A nanobody against a helical face of a Lactobacillaceae prophage protein

The surface this nanobody covers on its target, a prophage protein from Lactobacillaceae, is made of helices, with nonpolar and aromatic side chains set among many acidic ones. Every structure and binding effect described here is a computational prediction, not a measurement.

Target sequence: MKKTKDLDELVFEAGSLVTSIDALDDFVYDYFVNKNIDHSEKLSGLITVIKQYAENHYTDIDDLNTFGGDEQ

Starting nanobody: QVQLQESGGGLVQAGGSLRLSCAASGNITSFNKMGWYRQAPGKEREFVASILGSRVTKYADSVKGRFTISRDNAKNTVYLQMNSLKPEDTAVYYCAVLSLSGRGSVSDVDYWGQGTQVTVSS

A model of the two together, with the target as the first chain:
Amino acid sequence: MKKTKDLDELVFEAGSLVTSIDALDDFVYDYFVNKNIDHSEKLSGLITVIKQYAENHYTDIDDLNTFGGDEQ
Amino acid sequence: QVQLQESGGGLVQAGGSLRLSCAASGNITSFNKMGWYRQAPGKEREFVASILGSRVTKYADSVKGRFTISRDNAKNTVYLQMNSLKPEDTAVYYCAVLSLSGRGSVSDVDYWGQGTQVTVSS
């Protein structure tokens, strides 16, 4: 019975989160920002923040998995 | 099936610039992490740069500050802008689709392109 994930699985999941948010960002641009829907900038701003957090998280975990937690 | 086609290689003088392109076809919604590798004569293939999504990038120390990986308007095309080229950059450059996990070694590459020759003369 498997109850925990290893670091490779966590990096994969974090990477999948980044690419999912990229797709959401494209969707919001195409259907809200590009069409000048009211409040599009607030929605786009929230996506931008979430995207940055996801990217930072992936980078941190990927660096840990790649270097075994080597500090820079 | 995934196919990767590189272009933009050639002969250039030291200090010059080249821009490599990689067109991906097939199930391109799976092209989440892509990168560039190179192989000089008599050497092992080595990591150059990678990009996850639209902007999460990583570079080999030997090219940092001189090369830029990007993914342009067509999401299915990856670029490598190479500036301040040196004779040491002479190699066959390969486009690659990488596993989302892993260390950037050649064993982490799921698909390889055919390669494009870059030759930097002094």
């Amino acid at each position: 019975m498997k109850k925990t994930k290893d670091l490779d699985e966590l990096v994969f999941e974090a990477g999948s989160l980044v690419t999912s948010i990229d797709a959401l960002d494209d969707f919001v641009y195409d259907y809200f920002v590009n069409k000048n829907i009211d409040h599009s900038e607030k929605l786009s701003g929230l996506i931008t923040v979430i995207k940055q957090y996801a990217e930072n998280h992936y980078t941190d975990i990927d660096d840990l998995n790649t270097f075994g937690g080597d500090e820079q | 099936q995934v196919q990767l086609q590189e272009s933009g290689g050639g002969l250039v003088q030291a200090g010059g610039s080249l821009r490599l392109s990689c067109a991906a076809s097939g199930n391109i919604t799976s092209f989440n992490k892509m990168g560039w590798y190179r192989q000089a004569p008599g050497k092992e293939r080595e990591f150059v740069a990678s990009i996850l999504g639209s902007r999460v990038t990583k570079y080999a120390d030997s090219v940092k500050g001189r090369f830029t990986i990007s993914r342009d308007n067509a999401k299915n095309t990856v670029y490598l802008q190479m500036n301040s080229l040196k004779p040491e950059d002479t190699a066959v450059y390969y486009c690659a689709v990488l596993s989302l996990s892993g260390r950037g070694s050649v064993s982490d590459v799921d698909y390889w392109g055919q390669g494009t020759q870059v030759t930097v003369s002094s």

Residues are numbered sequentially along each chain, not by an antibody scheme. At the start, the binder's CDR1 touches target Thr19 and Tyr58, CDR2 reaches from target Asp22 to Asp63, and CDR3 lies mainly over the stretch from target Asp8 to Ser16. Each step makes substitutions in the incumbent, the best binder so far, and is compared with it.

Step 1. Our model suggests that Lys33Arg with Ser101Arg leaves recognition of the target about the same. In CDR1, Arg33 only grazes target Tyr58, to which lysine donates a hydrogen bond. In CDR3, Arg101 gives up serine's packing on target Asp8 and Val11 and finds no lasting partner. These contacts seem to have some slack. The incumbent stays.

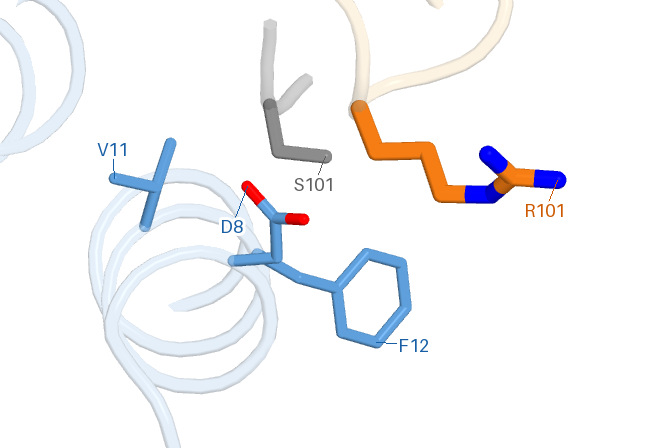
Ser101Arg near target Asp8, Val11 and Phe12, with the old side chain gray, the new one orange and target residues blue. These views use one predicted model apiece and draw its polar contacts as dashes; the text follows the consensus of the predictions, so the two can differ.

Step 2. Val56Asn with Ser101Trp seems, in the model, unfavorable to binding. The variant cannot be placed reliably and is dropped. Asparagine puts a polar amide where CDR2's Val56 packs on target Glu55 and Tyr58, while tryptophan adds bulk beside target Asp8 and Val11. Either could be responsible.

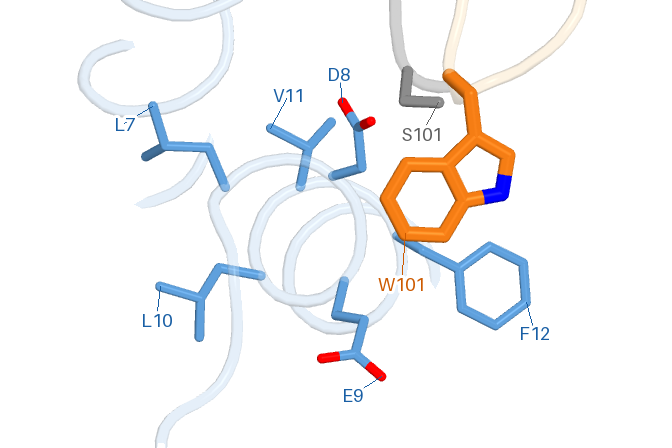
Ser101Trp near target Asp8, Val11 and Phe12.

Step 3. Ser101Tyr has essentially no predicted effect on binding. The ring packs on target Phe12 in place of serine's contacts with Asp8 and Val11, and binder Leu100 loses its backbone hydrogen bond to target Tyr58. An aromatic residue evidently fits here without a net gain, so serine stays.

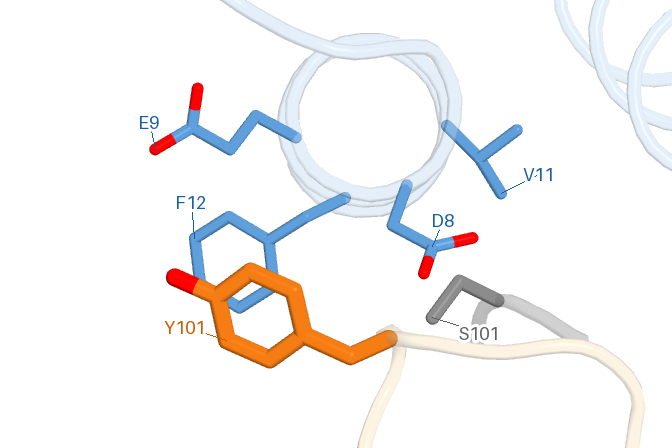
Ser101Tyr near target Asp8, Val11 and Phe12.

Step 4. Lys33Leu with Arg55Asp weakens predicted binding. No dependable pose emerges, and neither is kept. Leucine cannot supply lysine's hydrogen bond to target Tyr58, and aspartate replaces CDR2's salt bridge to target Glu55 with a like charge. Both remove positive charge facing an acidic surface, a plausible shared cause.

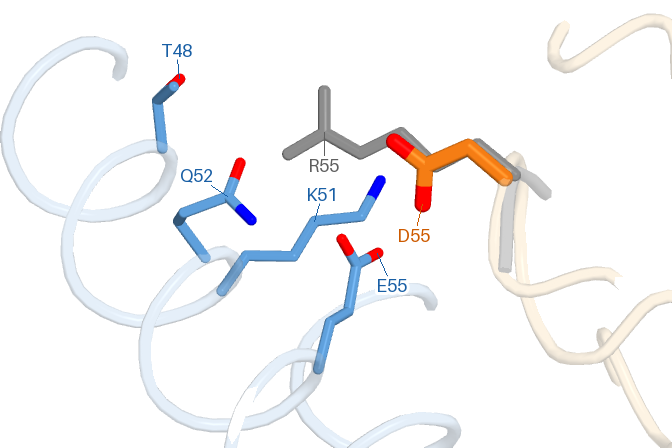
Arg55Asp near target Lys51, Gln52 and Glu55.

Step 5. Against the incumbent, Arg103Thr is computed to be about equivalent. Arginine in CDR3 packs on target Thr66, whereas the shorter threonine just brushes Asn65 and Thr66. Arginine's contact appears to contribute little, and the incumbent is unchanged.

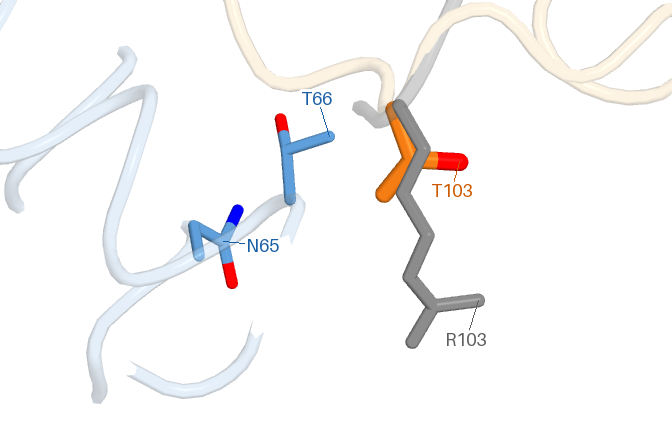
Arg103Thr near target Asn65 and Thr66.

Step 6. If the binder acquires Lys33Asp, the complex is expected to be less stable. Its pose becomes uncertain, and lysine stays. Aspartate probably falls short of target Tyr58 and brings negative charge toward target Asp62. With arginine tolerated in step 1, the position seems to prefer a long, positive side chain.

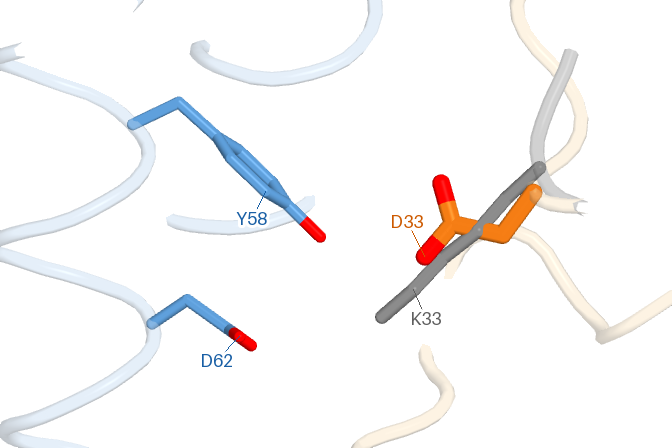
Lys33Asp, laid onto the earlier design's pose, near target Tyr58 and Asp62.

Step 7. Our model suggests that Asn32Asp with Arg103Lys enhances recognition of the target. Asp32 in CDR1 packs on target Thr19 as asparagine does, and Lys103 packs on target Asn65 instead of Thr66. Binder Lys58 gains a hydrogen bond to Thr66, while Leu100 and Ser101 lose some contacts. This exchange does not clearly explain the gain, and neither substitution can be credited alone. Both enter the incumbent.

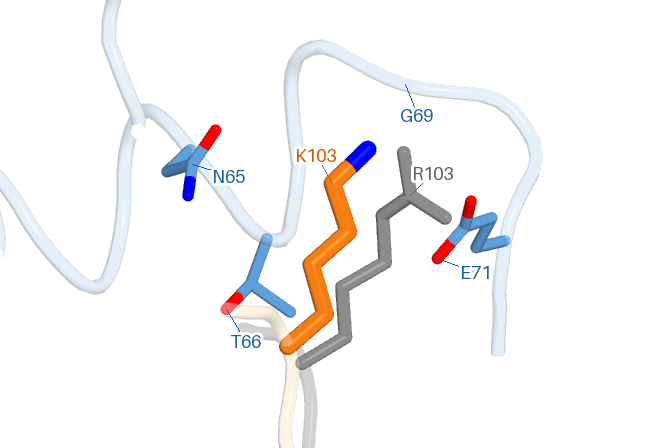
Arg103Lys near target Asn65 and Thr66.

Step 8. Placed in the incumbent, Gly104Tyr appears highly favorable to predicted binding. Glycine in CDR3 has no steady contact, but tyrosine packs on target Asp62 and hydrogen-bonds to it. Binder Lys58 picks up a salt bridge to target Asp63, and the backbone of binder Gly102 bonds to target Asn65. The ring probably fills unused space and steadies the loop. Tyr104 is carried forward.

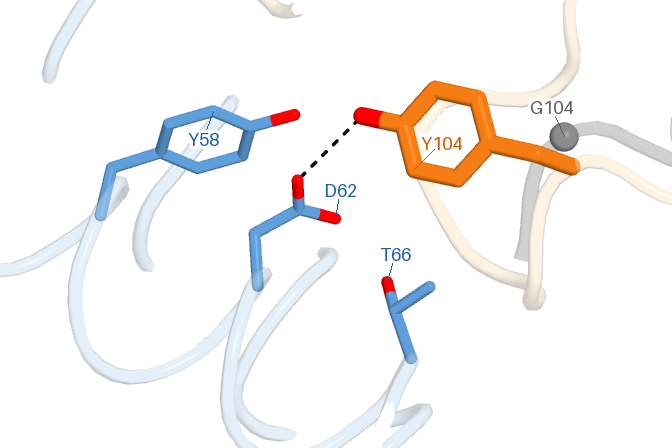
Gly104Tyr near target Tyr58, Asp62 and Thr66.

Step 9. Leu52Gly with Lys103Arg is predicted to be strongly unfavorable. The model finds no convincing pose, and both are discarded. Glycine removes the CDR2 side chain that packs on target Val18, Thr19 and Tyr58, and arginine replaces a lysine now hydrogen-bonded to target Asn65. Since earlier designs dock with Arg103, the lost leucine is the likelier cause, though it is not isolated.

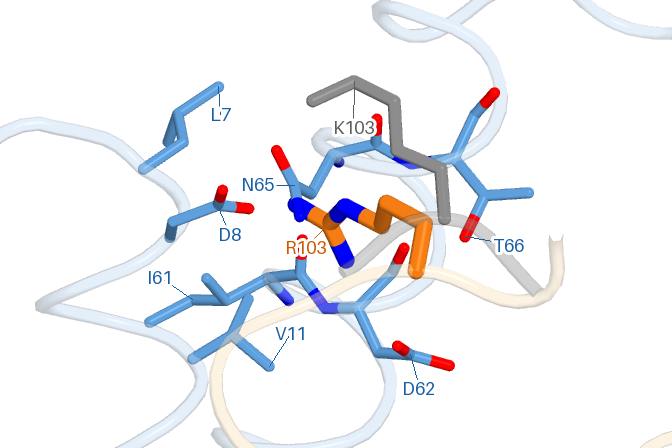
Lys103Arg, laid onto the earlier design's pose, near target Asp62, Asn65 and Thr66.

Step 10. Val56Arg with Lys103Asn greatly weakens modelled binding. No reliable pose remains, so the incumbent stands. Arginine could in principle pair with target Glu55, but it may be too large for valine's place against target Tyr58. Asparagine may also be too short to keep Lys103's bond to target Asn65.

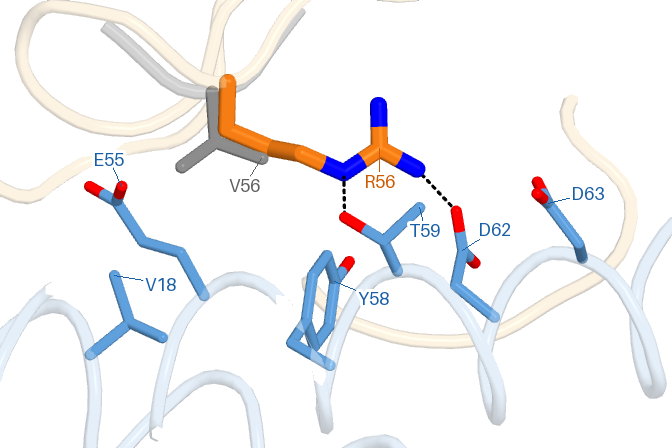
Val56Arg near target Glu55, Tyr58 and Thr59.

Step 11. Compared with the incumbent, Leu52Phe with Lys58Ala is computed to be far worse. The variant has no settled pose and is set aside. Phenylalanine may crowd leucine's site at target Val18, Thr19 and Tyr58, while alanine cannot form the salt bridges from CDR2's Lys58 to target Asp62 and Asp63. The two costs cannot be separated.

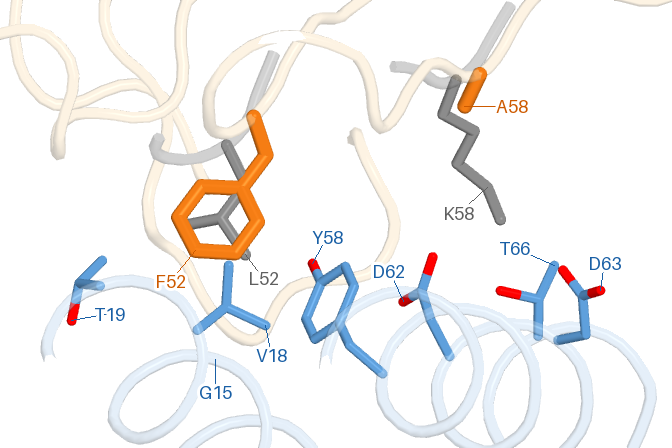
Leu52Phe and Lys58Ala near target Val18, Thr19, Tyr58, Asp62 and Asp63.

Step 12. Should the binder take on Arg55Asn and Lys58Tyr, the complex is expected to be much less stable. Its placement is again uncertain, and neither is retained. The pair neutralizes the side chains that form salt bridges with target Glu55, Asp62 and Asp63, and neutral hydrogen-bonding groups apparently cannot make up for that.

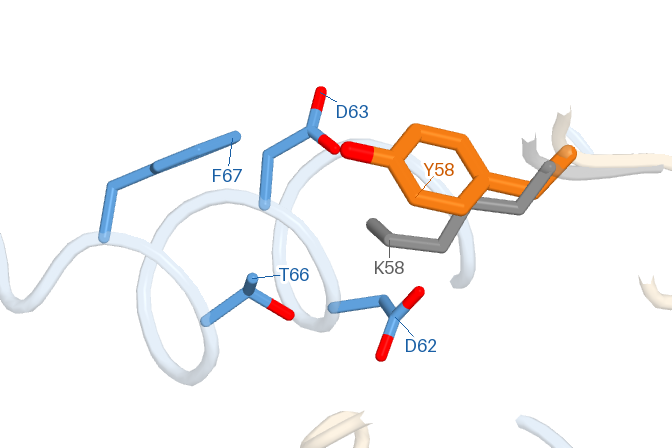
Binder Lys58Tyr near target Asp62, Asp63, Thr66 and Phe67.

Step 13. Our model suggests that Ser54Asp with Val56Phe severely hinders recognition of the target. It yields no trustworthy pose, and the incumbent holds. Ser54 in CDR2 hydrogen-bonds to target Asp22, which would likely repel an aspartate. Phenylalanine may overfill valine's space at target Glu55 and Tyr58.

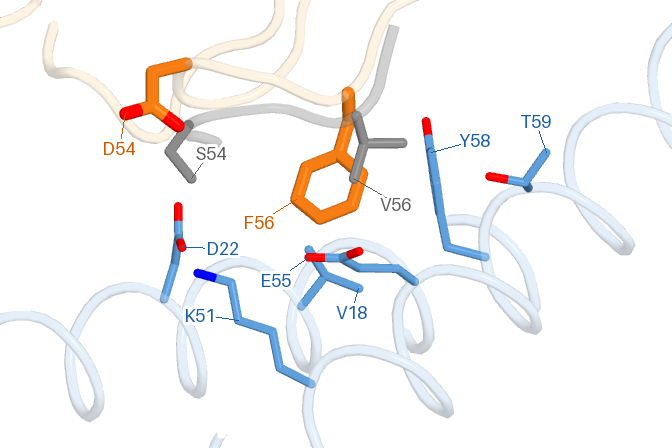
Ser54Asp and Val56Phe near target Asp22, Lys51, Glu55 and Tyr58.

Step 14. Gly53Arg seems unfavorable to binding in the model. Where glycine in CDR2 hardly reaches target Asp22, arginine forms salt bridges with Asp22 and Asp26. However, binder Leu52 loses its packing on target Val18 and Thr19, and binder Ser54 trades a hydrogen bond to Asp22 for one to target Glu55. The new ion pairs may come at the price of the loop's fit. The substitution is not kept.

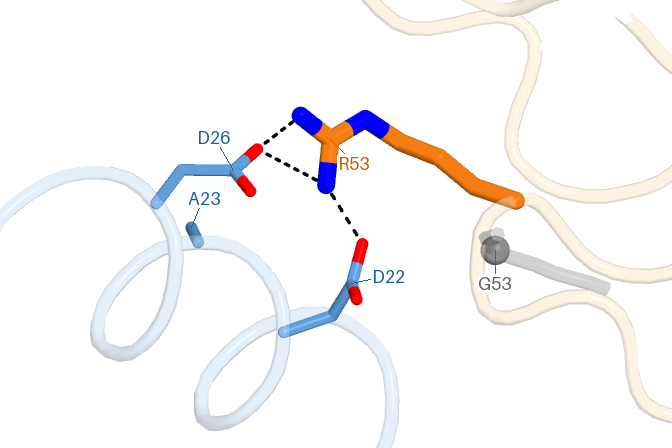
Gly53Arg near target Asp22, Ala23 and Asp26.

Step 15. Tyr104Ser is strongly unfavorable in the prediction. Serine makes no lasting contact, so tyrosine's packing and hydrogen bond at target Asp62 vanish, along with the links from binder Lys58 to target Asp63 and binder Gly102 to target Asn65. This mirrors step 8 and suggests that a hydroxyl needs the ring's reach and bulk to be useful here. Tyrosine stays.

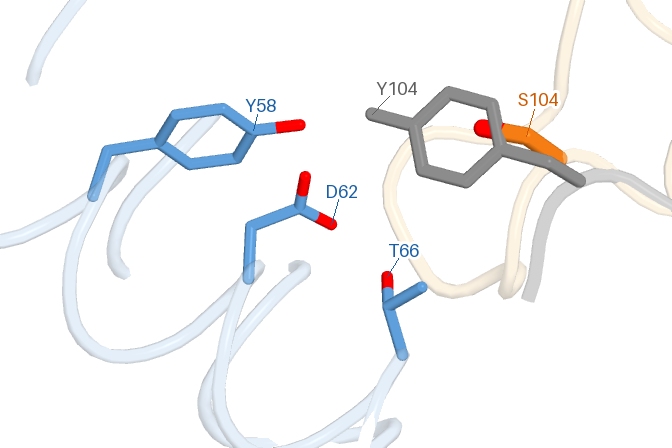
Tyr104Ser near target Tyr58, Asp62 and Thr66.

Step 16. Gly53Arg with Ser54Lys strengthens predicted binding. Both new side chains form salt bridges with target Asp22 and Asp26, and Arg53 also packs on target Thr19 and Asp22. Binder Leu52 loses Thr19 but, unlike in step 14, keeps target Val18. The gain comes despite Lys54 lying close to target Lys51 and binder Lys75 losing its salt bridge to Asp22. Comparison with step 14 shows that Lys54 makes the difference when Arg53 is present, although it is untested alone. Both join the incumbent.

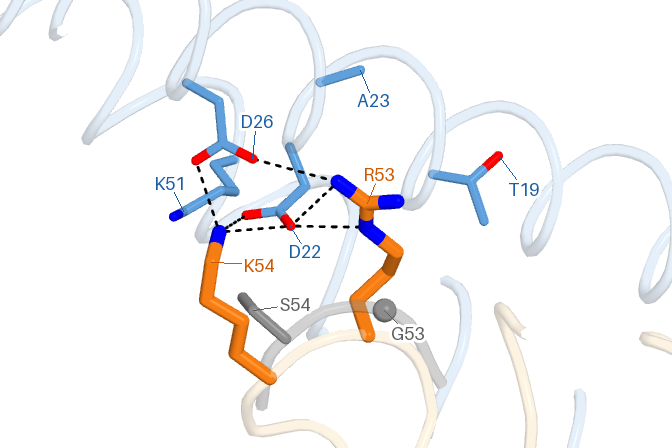
Gly53Arg and Ser54Lys near target Thr19, Asp22, Asp26 and Lys51.

Step 17. Relative to the incumbent, Lys54Tyr with Lys58Ser is computed to be much worse. The variant cannot be positioned with confidence and is dropped. It removes the lysines that pair with target Asp22 and Asp26 on one side and Asp62 and Asp63 on the other, which probably loosens CDR2 at both ends.

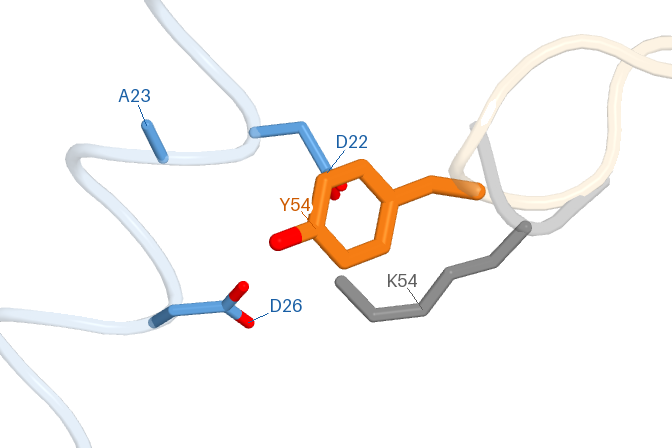
Lys54Tyr, laid onto the earlier design's pose, near target Asp22, Ala23 and Asp26.

Step 18. With Leu52Val and Leu100Ile, the complex is expected to be less stable. The shorter Val52 keeps target Tyr58 but loses Val18. Ile100 in CDR3 retains leucine's packing on target Phe12 and Gly15 and adds packing and a backbone hydrogen bond to Tyr58, while binder Ser101 loses its packing on target Asp8. The lost contacts seem to outweigh the new ones, and both leucines stay.

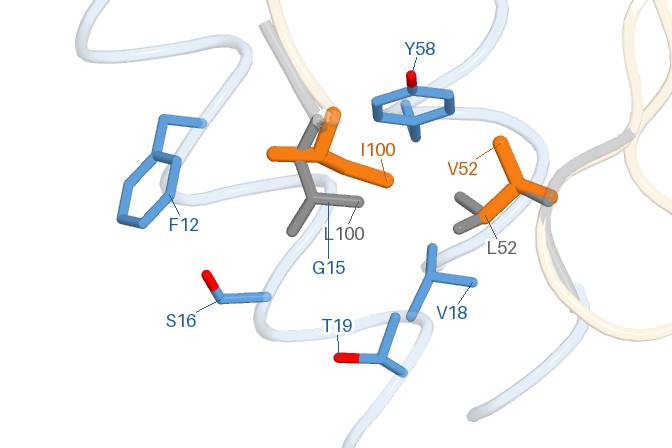
Leu52Val and Leu100Ile near target Phe12, Gly15, Val18 and Tyr58.

The best design overall is the one from step 16, carrying Asn32Asp, Gly53Arg, Ser54Lys, Arg103Lys and Gly104Tyr. It is predicted to bind far better than the starting nanobody, and its interface is modelled with confidence.

Final sequence: QVQLQESGGGLVQAGGSLRLSCAASGNITSFDKMGWYRQAPGKEREFVASILRKRVTKYADSVKGRFTISRDNAKNTVYLQMNSLKPEDTAVYYCAVLSLSGKYSVSDVDYWGQGTQVTVSS

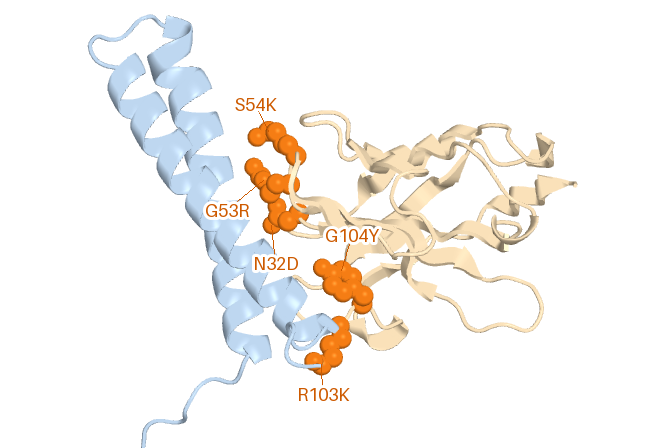
The whole final complex, with the target pale blue, the binder pale orange and side chains that differ from the start as orange spheres.

The predictions favor a binder that meets this target's acidic patches with long, positive side chains: Arg53 and Lys54 together at target Asp22 and Asp26, Arg55 at target Glu55, and Lys58 at target Asp62 and Asp63. Binder Lys33 adds a hydrogen bond to target Tyr58. The best-supported single choice is tyrosine at binder position 104, against target Asp62.

Between the charges, the predictions favor moderately sized aliphatic residues: Leu52 on target Val18 and Tyr58, Val56 on target Glu55 and Tyr58, and Leu100 on target Phe12 and Gly15. These preferences, like those at binder positions 55 and 58, rest on paired substitutions and are less certain. Binder positions 101 and 103 look more tolerant, at least in the starting design.

The changes to avoid, on these predictions, are acidic residues at binder positions 33, 54 and 55, loss of the positive charge at 58, a small residue at 104, and changes in size or polarity at 52 and 56. Added positive charge is not enough in itself, since a new salt bridge seems to pay only when the neighboring packing largely survives.